Variants of a nanobody against topoisomerase 6 subunit A

The target is the Topo IIA-type catalytic domain of type 2 DNA topoisomerase 6 subunit A from Haloarcula marismortui.

Target sequence: PDTEEAREQLIDLAADFYDQFADGEVPTMTIPTRTKSNIVFDEDEQVWVYGDRNSTRSAKTISGAEKILKAVYTIDFLSQQLEEDRSSTLRELYYLSESWDLDEAQFNTQDESNNLIEDLEIVSDVKREDFHMRPEESGA

Starting nanobody, numbered sequentially rather than by an antibody scheme: QLQLVESGGGLVQAGGSLRLSCTASGSIFLAGWFRQGPGKEREFVAVIGPLRSITYYVDSVKGRFTISRDNAKNTLYLQMNSLKSEDTAVYYCAAQDLRDLSRWYWGKGTRVTVSS

Predicted structure:
Amino acid sequence: PDTEEAREQLIDLAADFYDQFADGEVPTMTIPTRTKSNIVFDEDEQVWVYGDRNSTRSAKTISGAEKILKAVYTIDFLSQQLEEDRSSTLRELYYLSESWDLDEAQFNTQDESNNLIEDLEIVSDVKREDFHMRPEESGA
Amino acid sequence: QLQLVESGGGLVQAGGSLRLSCTASGSIFLAGWFRQGPGKEREFVAVIGPLRSITYYVDSVKGRFTISRDNAKNTLYLQMNSLKSEDTAVYYCAAQDLRDLSRWYWGKGTRVTVSS
Repeated sequence: PDTEEAREQLIDLAADFYDQFADGEVPTMTIPTRTKSNIVFDEDEQVWVYGDRNSTRSAKTISGAEKILKAVYTIDFLSQQLEEDRSSTLRELYYLSESWDLDEAQFNTQDESNNLIEDLEIVSDVKREDFHMRPEESGA
Repeated sequence: QLQLVESGGGLVQAGGSLRLSCTASGSIFLAGWFRQGPGKEREFVAVIGPLRSITYYVDSVKGRFTISRDNAKNTLYLQMNSLKSEDTAVYYCAAQDLRDLSRWYWGKGTRVTVSS
């Protein structure tokens, strides 16, 4: 998809959080459970996809709140990146998060930023390249 | 104990413009504007993300109102253009606490009156 379509998907992802804000609700985030038992075959597309089991994170817990903060910050960052026609690697995203105002919104490890981008690909059905995430440079 | 203080309300003629400001005493996560018209319940107007890219508006103000924020100043703005009499309301700033997302903070409101 083009940049406009990818940005629309980011807006749709944010809409759940923004609707919760508008309604004064405690934030939650729901994604498919990433386990072998939740993998099903899509007959129409001839590929394996995640099924109907989900995991929900809630801001009622410290861990849930941190994941939601990181998700919303990252969604907004990717939208900004698309608007400015810029790109970044997963490593750059990890380091850019250090400039975010709150330690709890920053990624603690590279794996954490990688996992969030994977979650966003699954939920949006948009590949990371369409969010302008570049492959890492080879250091070989 | 985040404190929000609105300003910029006033009397304006229909078709005019007004800019509201909301200054927070500290860093904020999601932040937005609500309004309460005479005899009506408080309604959502607009919300903006922490990095200022994604915004979200109620349909009745799309294309006329623009929400923005200056994170260095902890300040949220609402630029209101092409004002109509139905925009007459007390406008409230609201924001989520970065340290406790289950907690919202509200300003005391600023009155906007749109005359014909």

All structures and outcomes here are computed predictions, and none has been tested at the bench.

The first design puts Gly49Tyr into the starting nanobody, and predicted binding is far weaker. The glycine backbone hydrogen-bonds to target Tyr18, whereas the tyrosine variant cannot be placed reliably on the target. There is probably no room for a ring this close to the target helix. The starting sequence remains the incumbent.

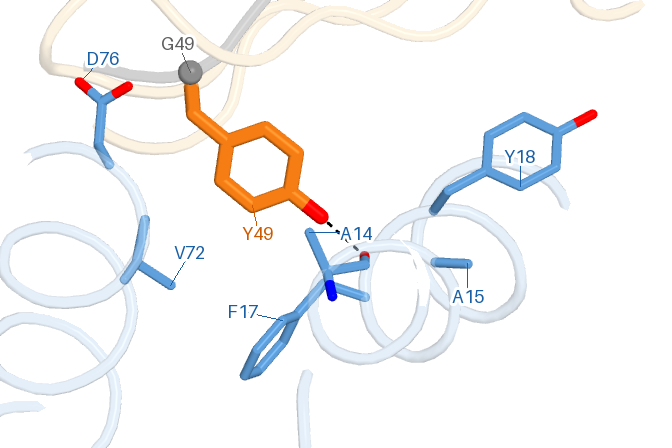
Gly49Tyr near target Ala14, Phe17, Tyr18 and Val72, with the old side chain gray, the new one orange and target residues blue. Here and below, any dashes link polar atoms that lie close in one sampled model; the text follows the consensus of the predictions, so the two can differ.

With Arg52Gly, computed binding goes up, and the design becomes the incumbent. Both residues hydrogen-bond to target Asp76 through the backbone, while binder Leu51 loses its backbone bond to target Gln80. The contacts do not account for the gain, though glycine may let the loop turn more easily.

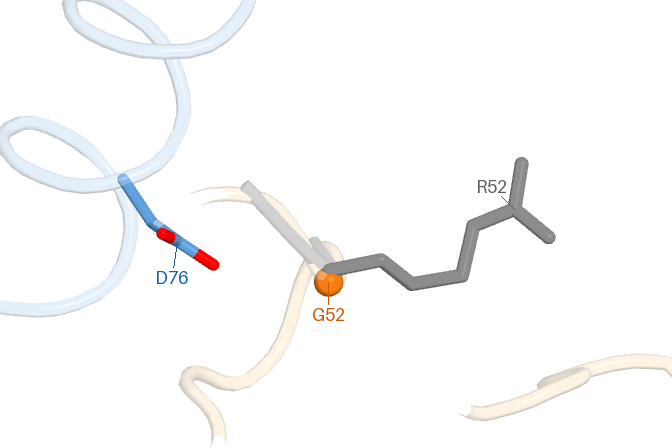
Arg52Gly beside target Asp76.

Leu51Lys ranks far worse than the incumbent and is dropped. The leucine lies against Tyr73, Asp76 and Phe77 on a target helix, and with lysine no dependable binding arrangement emerges. Despite the nearby aspartate, burying a charge against these aromatic rings is likely to be costly.

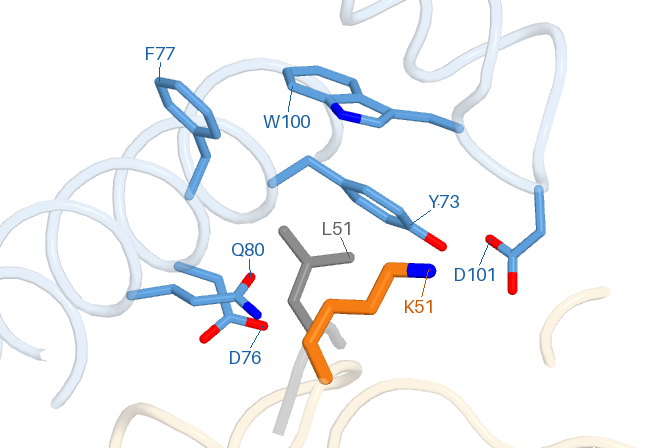
Leu51Lys among target Tyr73, Asp76, Phe77 and Trp100.

The next design combines Leu51Met, Ser53Arg and Leu98Trp, and the modelled interface deteriorates sharply. Methionine keeps the contacts of the leucine it replaces, and tryptophan adds target Glu104 to Leu69 and Leu102. Arginine forms a salt bridge with target Glu83 but gives up the serine's hydrogen bonds to target Asp76, Ser79 and Gln80. Nearby, binder Pro50 and Ile54 lose some packing. The broken hydrogen bonds are a plausible cause, but the edits cannot be separated, and none is kept.

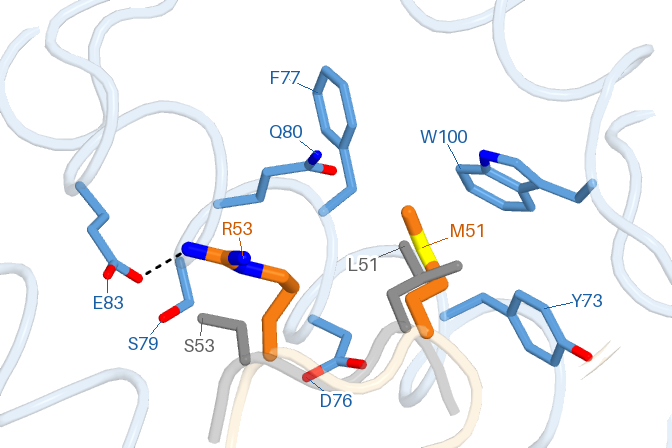
Ser53Arg and Leu51Met along target Tyr73, Asp76, Phe77, Gln80 and Glu83.

Ser53Gly, Ile54Ser and Thr55Ser together give weaker predicted binding, so the incumbent stays. Glycine at 53 retains only the backbone bond to target Asp76. The isoleucine at 54 sits between two target helices, against Leu10, Ile11, Ala14, Tyr18, Ile75 and Ser79. Serine there hydrogen-bonds to target Asp76 and Ser79 but leaves the hydrophobic pocket unfilled. Binder residue 55 hardly reaches the target in either form, so the losses at 53 and 54 are the likelier explanation.

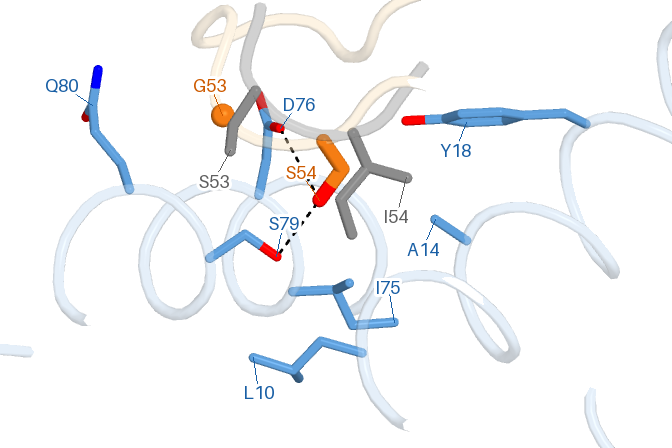
Ile54Ser and Ser53Gly with target Leu10, Ala14, Tyr18, Ile75, Asp76 and Ser79.

Leu98Ala improves the modelled interface and joins Arg52Gly in the incumbent. Alanine gives up the leucine's contact with target Leu69 but still rests on target Leu102. Binder Ser27 now also meets that residue, and binder Leu51 regains its backbone bond to target Gln80. The smaller side chain may allow the neighbouring loops to settle onto the target.

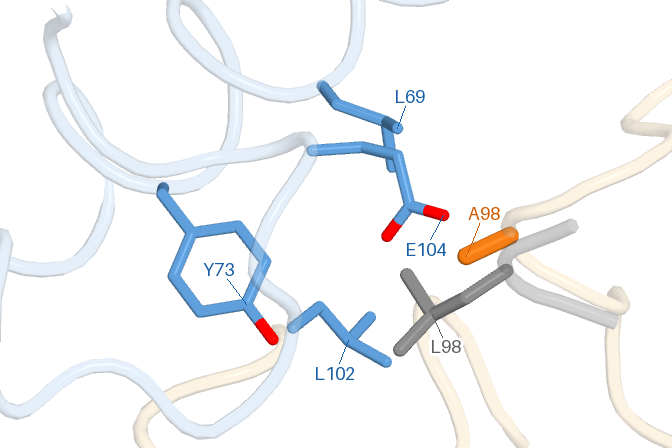
Leu98Ala near target Leu69, Tyr73, Leu102 and Glu104.

A design with Ile28Val, Arg99Ser and Trp104Leu ranks better, and all three edits are carried forward. Residue 28 only brushes target Tyr73 and Leu102, before and after, and serine at 99 loses the arginine's faint contact with target Glu104. Leucine at binder position 104 stays on target Phe21 without reaching Gly24 as the tryptophan does. Elsewhere, binder Phe29 gains target Leu102 and binder Ala98 gains target Glu104, while binder Ser53 loses its packing against target Asp76. The benefit may be indirect, and no single edit can claim it.

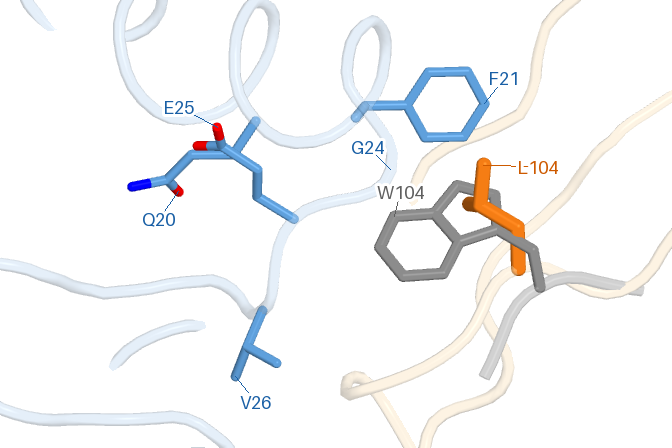
Trp104Leu beside target Phe21, Gly24 and Val26.

Computed binding goes down with Ser27Asn, Val28Leu and Gln96Val, and the design is set aside. Asparagine gains a hydrogen bond to the backbone of target Asp101, leucine remains at the fringe, and valine touches target Phe21 just as glutamine does. However, binder Ala98 parts from target Glu104, and binder Ser102 from target Val26. The added hydrogen bond evidently does not carry the combination, though which edit does the harm is unclear.

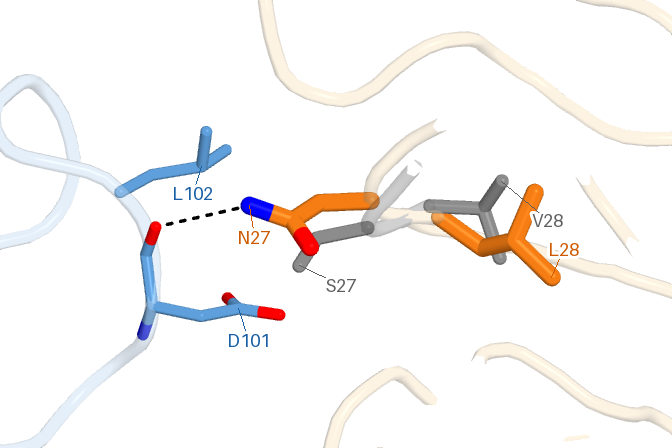
Ser27Asn and Val28Leu next to target Asp101 and Leu102.

Ala31Val leaves predicted binding about the same and is not adopted. Either side chain only grazes target Phe21. Binder Phe44 picks up a contact with that ring, but the valine's extra methyl groups seem to find little to cover.

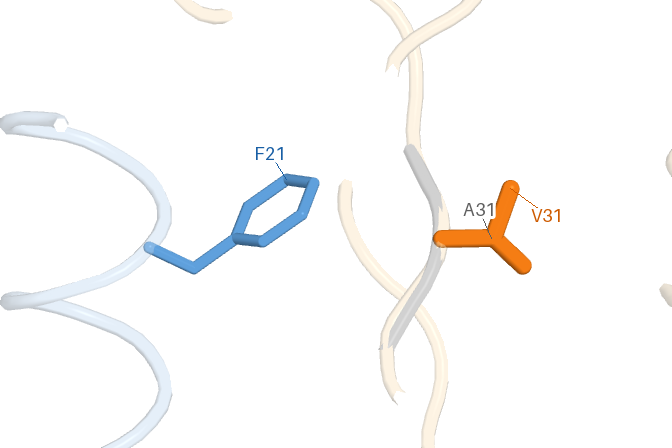
Ala31Val near target Phe21.

Leu51Tyr, Ile54Val and Leu101Phe, made together, rank far worse, and the incumbent holds. Tyrosine stays on the aromatic patch and hydrogen-bonds to target Trp100, but loses the backbone bond to target Gln80. Valine no longer reaches target Leu10, Ala14 or Ser79, and the backbone bond to target Tyr18 goes too. Phenylalanine trades target Ala59 for Ile68. An underfilled pocket at 54 would fit the earlier design containing Ile54Ser, although either new ring could also be responsible.

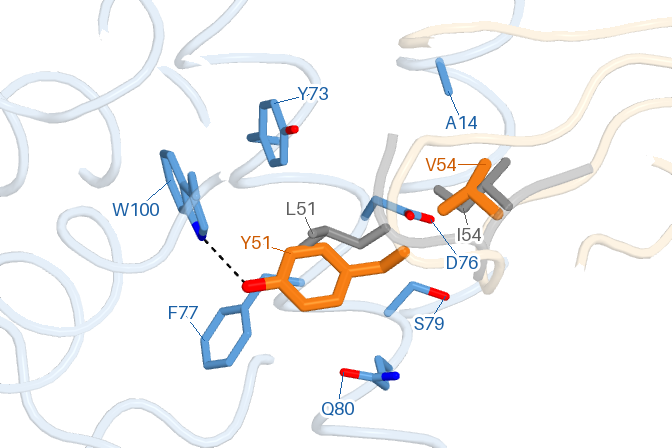
Ile54Val and Leu51Tyr with target Ala14, Tyr73, Asp76, Phe77 and Trp100.

Ser99Arg restores the starting residue, and the design ranks about level with the incumbent, so serine stays. Serine has no lasting partner on the target, and arginine only skims target Glu104, while binder Ala98 shifts from that glutamate to target Leu69. Opposite charges that scarcely meet appear to add little. This also suggests that Arg99Ser is not what drives the earlier combined gain.

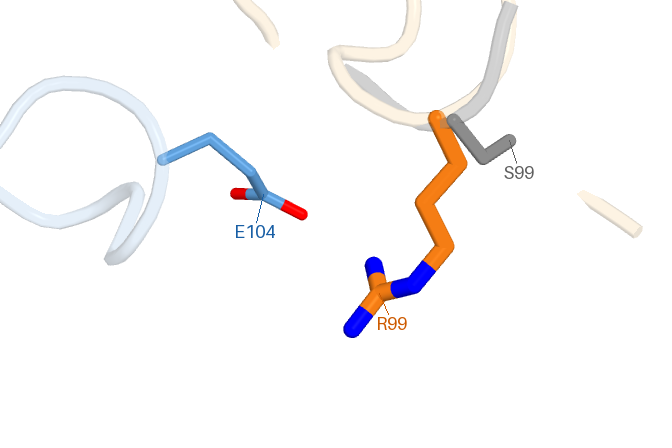
Ser99Arg beside target Glu104.

With Pro50Val the modelled interface deteriorates, and proline is retained. Its ring sits against target Val72, Tyr73 and Asp76, whereas valine packs only against Tyr73, though it adds a backbone bond to Asp76. Next door, binder Leu51 loses its bond to target Gln80 and its contact with target Trp100. Proline probably supplies both a close fit and a restrained backbone that positions its neighbour.

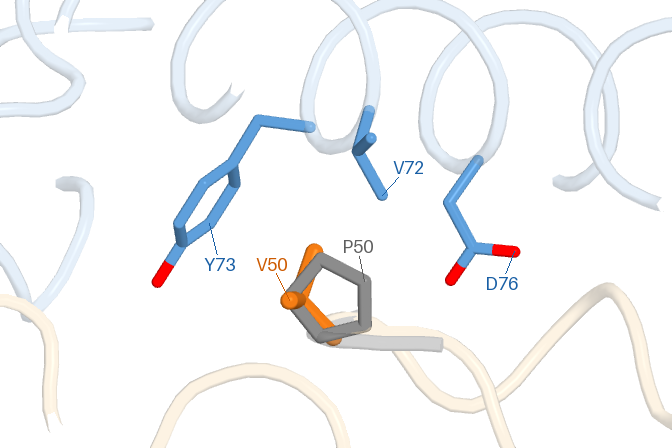
Pro50Val against target Val72, Tyr73 and Asp76.

Leu104Asn makes no appreciable difference to computed binding, and the incumbent keeps leucine. Both side chains lie against target Phe21, and asparagine also hydrogen-bonds to that residue's backbone. The new bond may simply offset the cost of taking a polar group out of water.

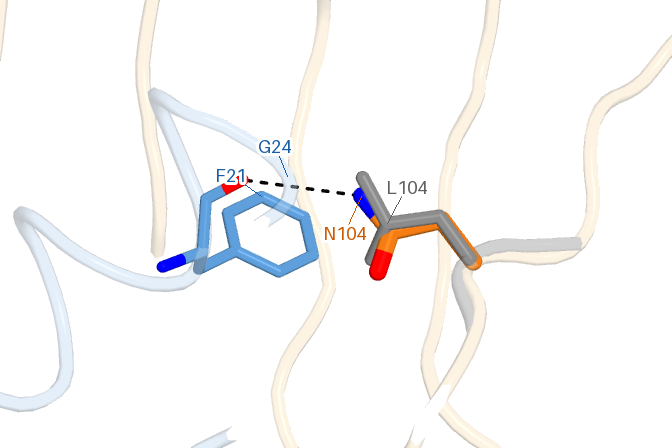
Leu104Asn near target Phe21 and Gly24.

Ala31Ile ranks about the same as the incumbent and is not taken up. Like alanine and valine, isoleucine makes only glancing contact with target Phe21. Binder Phe44 gains that ring and binder Tyr56 gains a hydrogen bond to target Asp19, while binder Phe29 loses target Leu102. Side-chain size at 31 seems to matter little over this range.

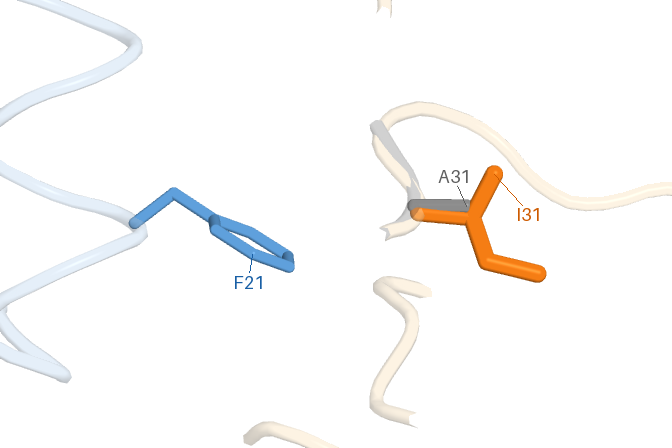
Ala31Ile beside target Phe21.

For Ser27Arg, Tyr56Trp and Ala98Val in combination, predicted binding is weaker, and none is carried forward. Where serine hardly meets the target, arginine forms a salt bridge with target Asp101 and hydrogen bonds to Tyr73 and the backbone of Trp100 and Asp101. Tryptophan keeps the tyrosine's contact with target Tyr18. Valine meets target Leu69 in place of Leu102 and Glu104, and binder Leu101 exchanges target Pro27 and Ala59 for Ile68. Extra bulk at 98 may displace this binder loop, which would agree with Leu98Ala, but the edit is not isolated here.

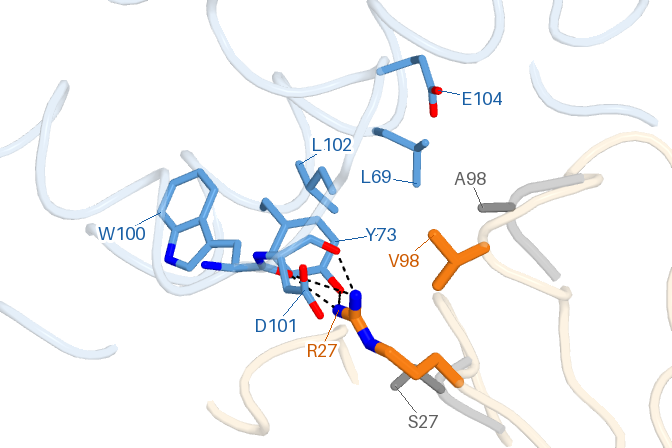
Ser27Arg and Ala98Val with target Leu69, Tyr73, Trp100, Asp101, Leu102 and Glu104.

Ser102Gly leaves computed binding essentially unchanged, so the incumbent stands. Serine rests on Val26 in a target loop, while glycine comes only lightly against it and Pro27. That small contact appears to be dispensable.

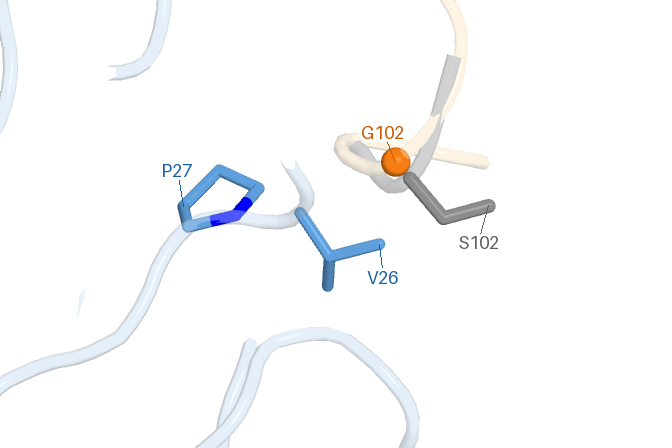
Ser102Gly near target Val26 and Pro27.

The best design of the series carries Ile28Val, Arg52Gly, Leu98Ala, Arg99Ser and Trp104Leu. It ranks far better than the start, and its interface is predicted with confidence.

Final sequence: QLQLVESGGGLVQAGGSLRLSCTASGSVFLAGWFRQGPGKEREFVAVIGPLGSITYYVDSVKGRFTISRDNAKNTLYLQMNSLKSEDTAVYYCAAQDASDLSRLYWGKGTRVTVSS

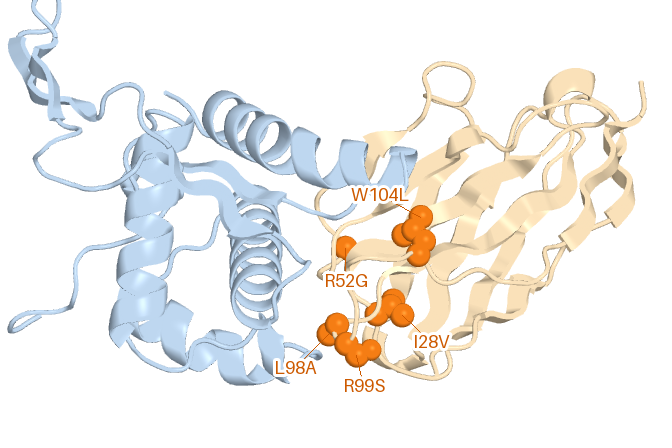
The whole final complex, with the target pale blue, the binder pale orange and the side chains that differ from the start as orange spheres.

The predictions favor a binder whose residues 49 to 54 fit closely against the target helices bearing Tyr18 and Asp76, with backbone hydrogen bonds to both. Single edits support glycine at 49, proline at 50, a hydrophobic leucine at 51 and glycine at 52. Combined edits suggest, less firmly, a small hydrogen-bonding serine at 53 and an isoleucine at 54 to fill the pocket between the helices. Around this core, binder Phe29 and Leu101 cover the surface near target Leu69, and binder Leu30, Phe34 and Val47 gather around target Phe21. A small side chain is preferred at binder position 98, while 31, 99, 102 and 104 tolerate the alternatives tried singly.

The predictions disfavor a large ring at 49, a positive charge at 51, valine in place of the proline at 50 and, probably, a smaller side chain at 54. They also caution against accepting a new salt bridge or hydrogen bond when it comes at the expense of existing packing or of the bonds along the target's Asp76 helix.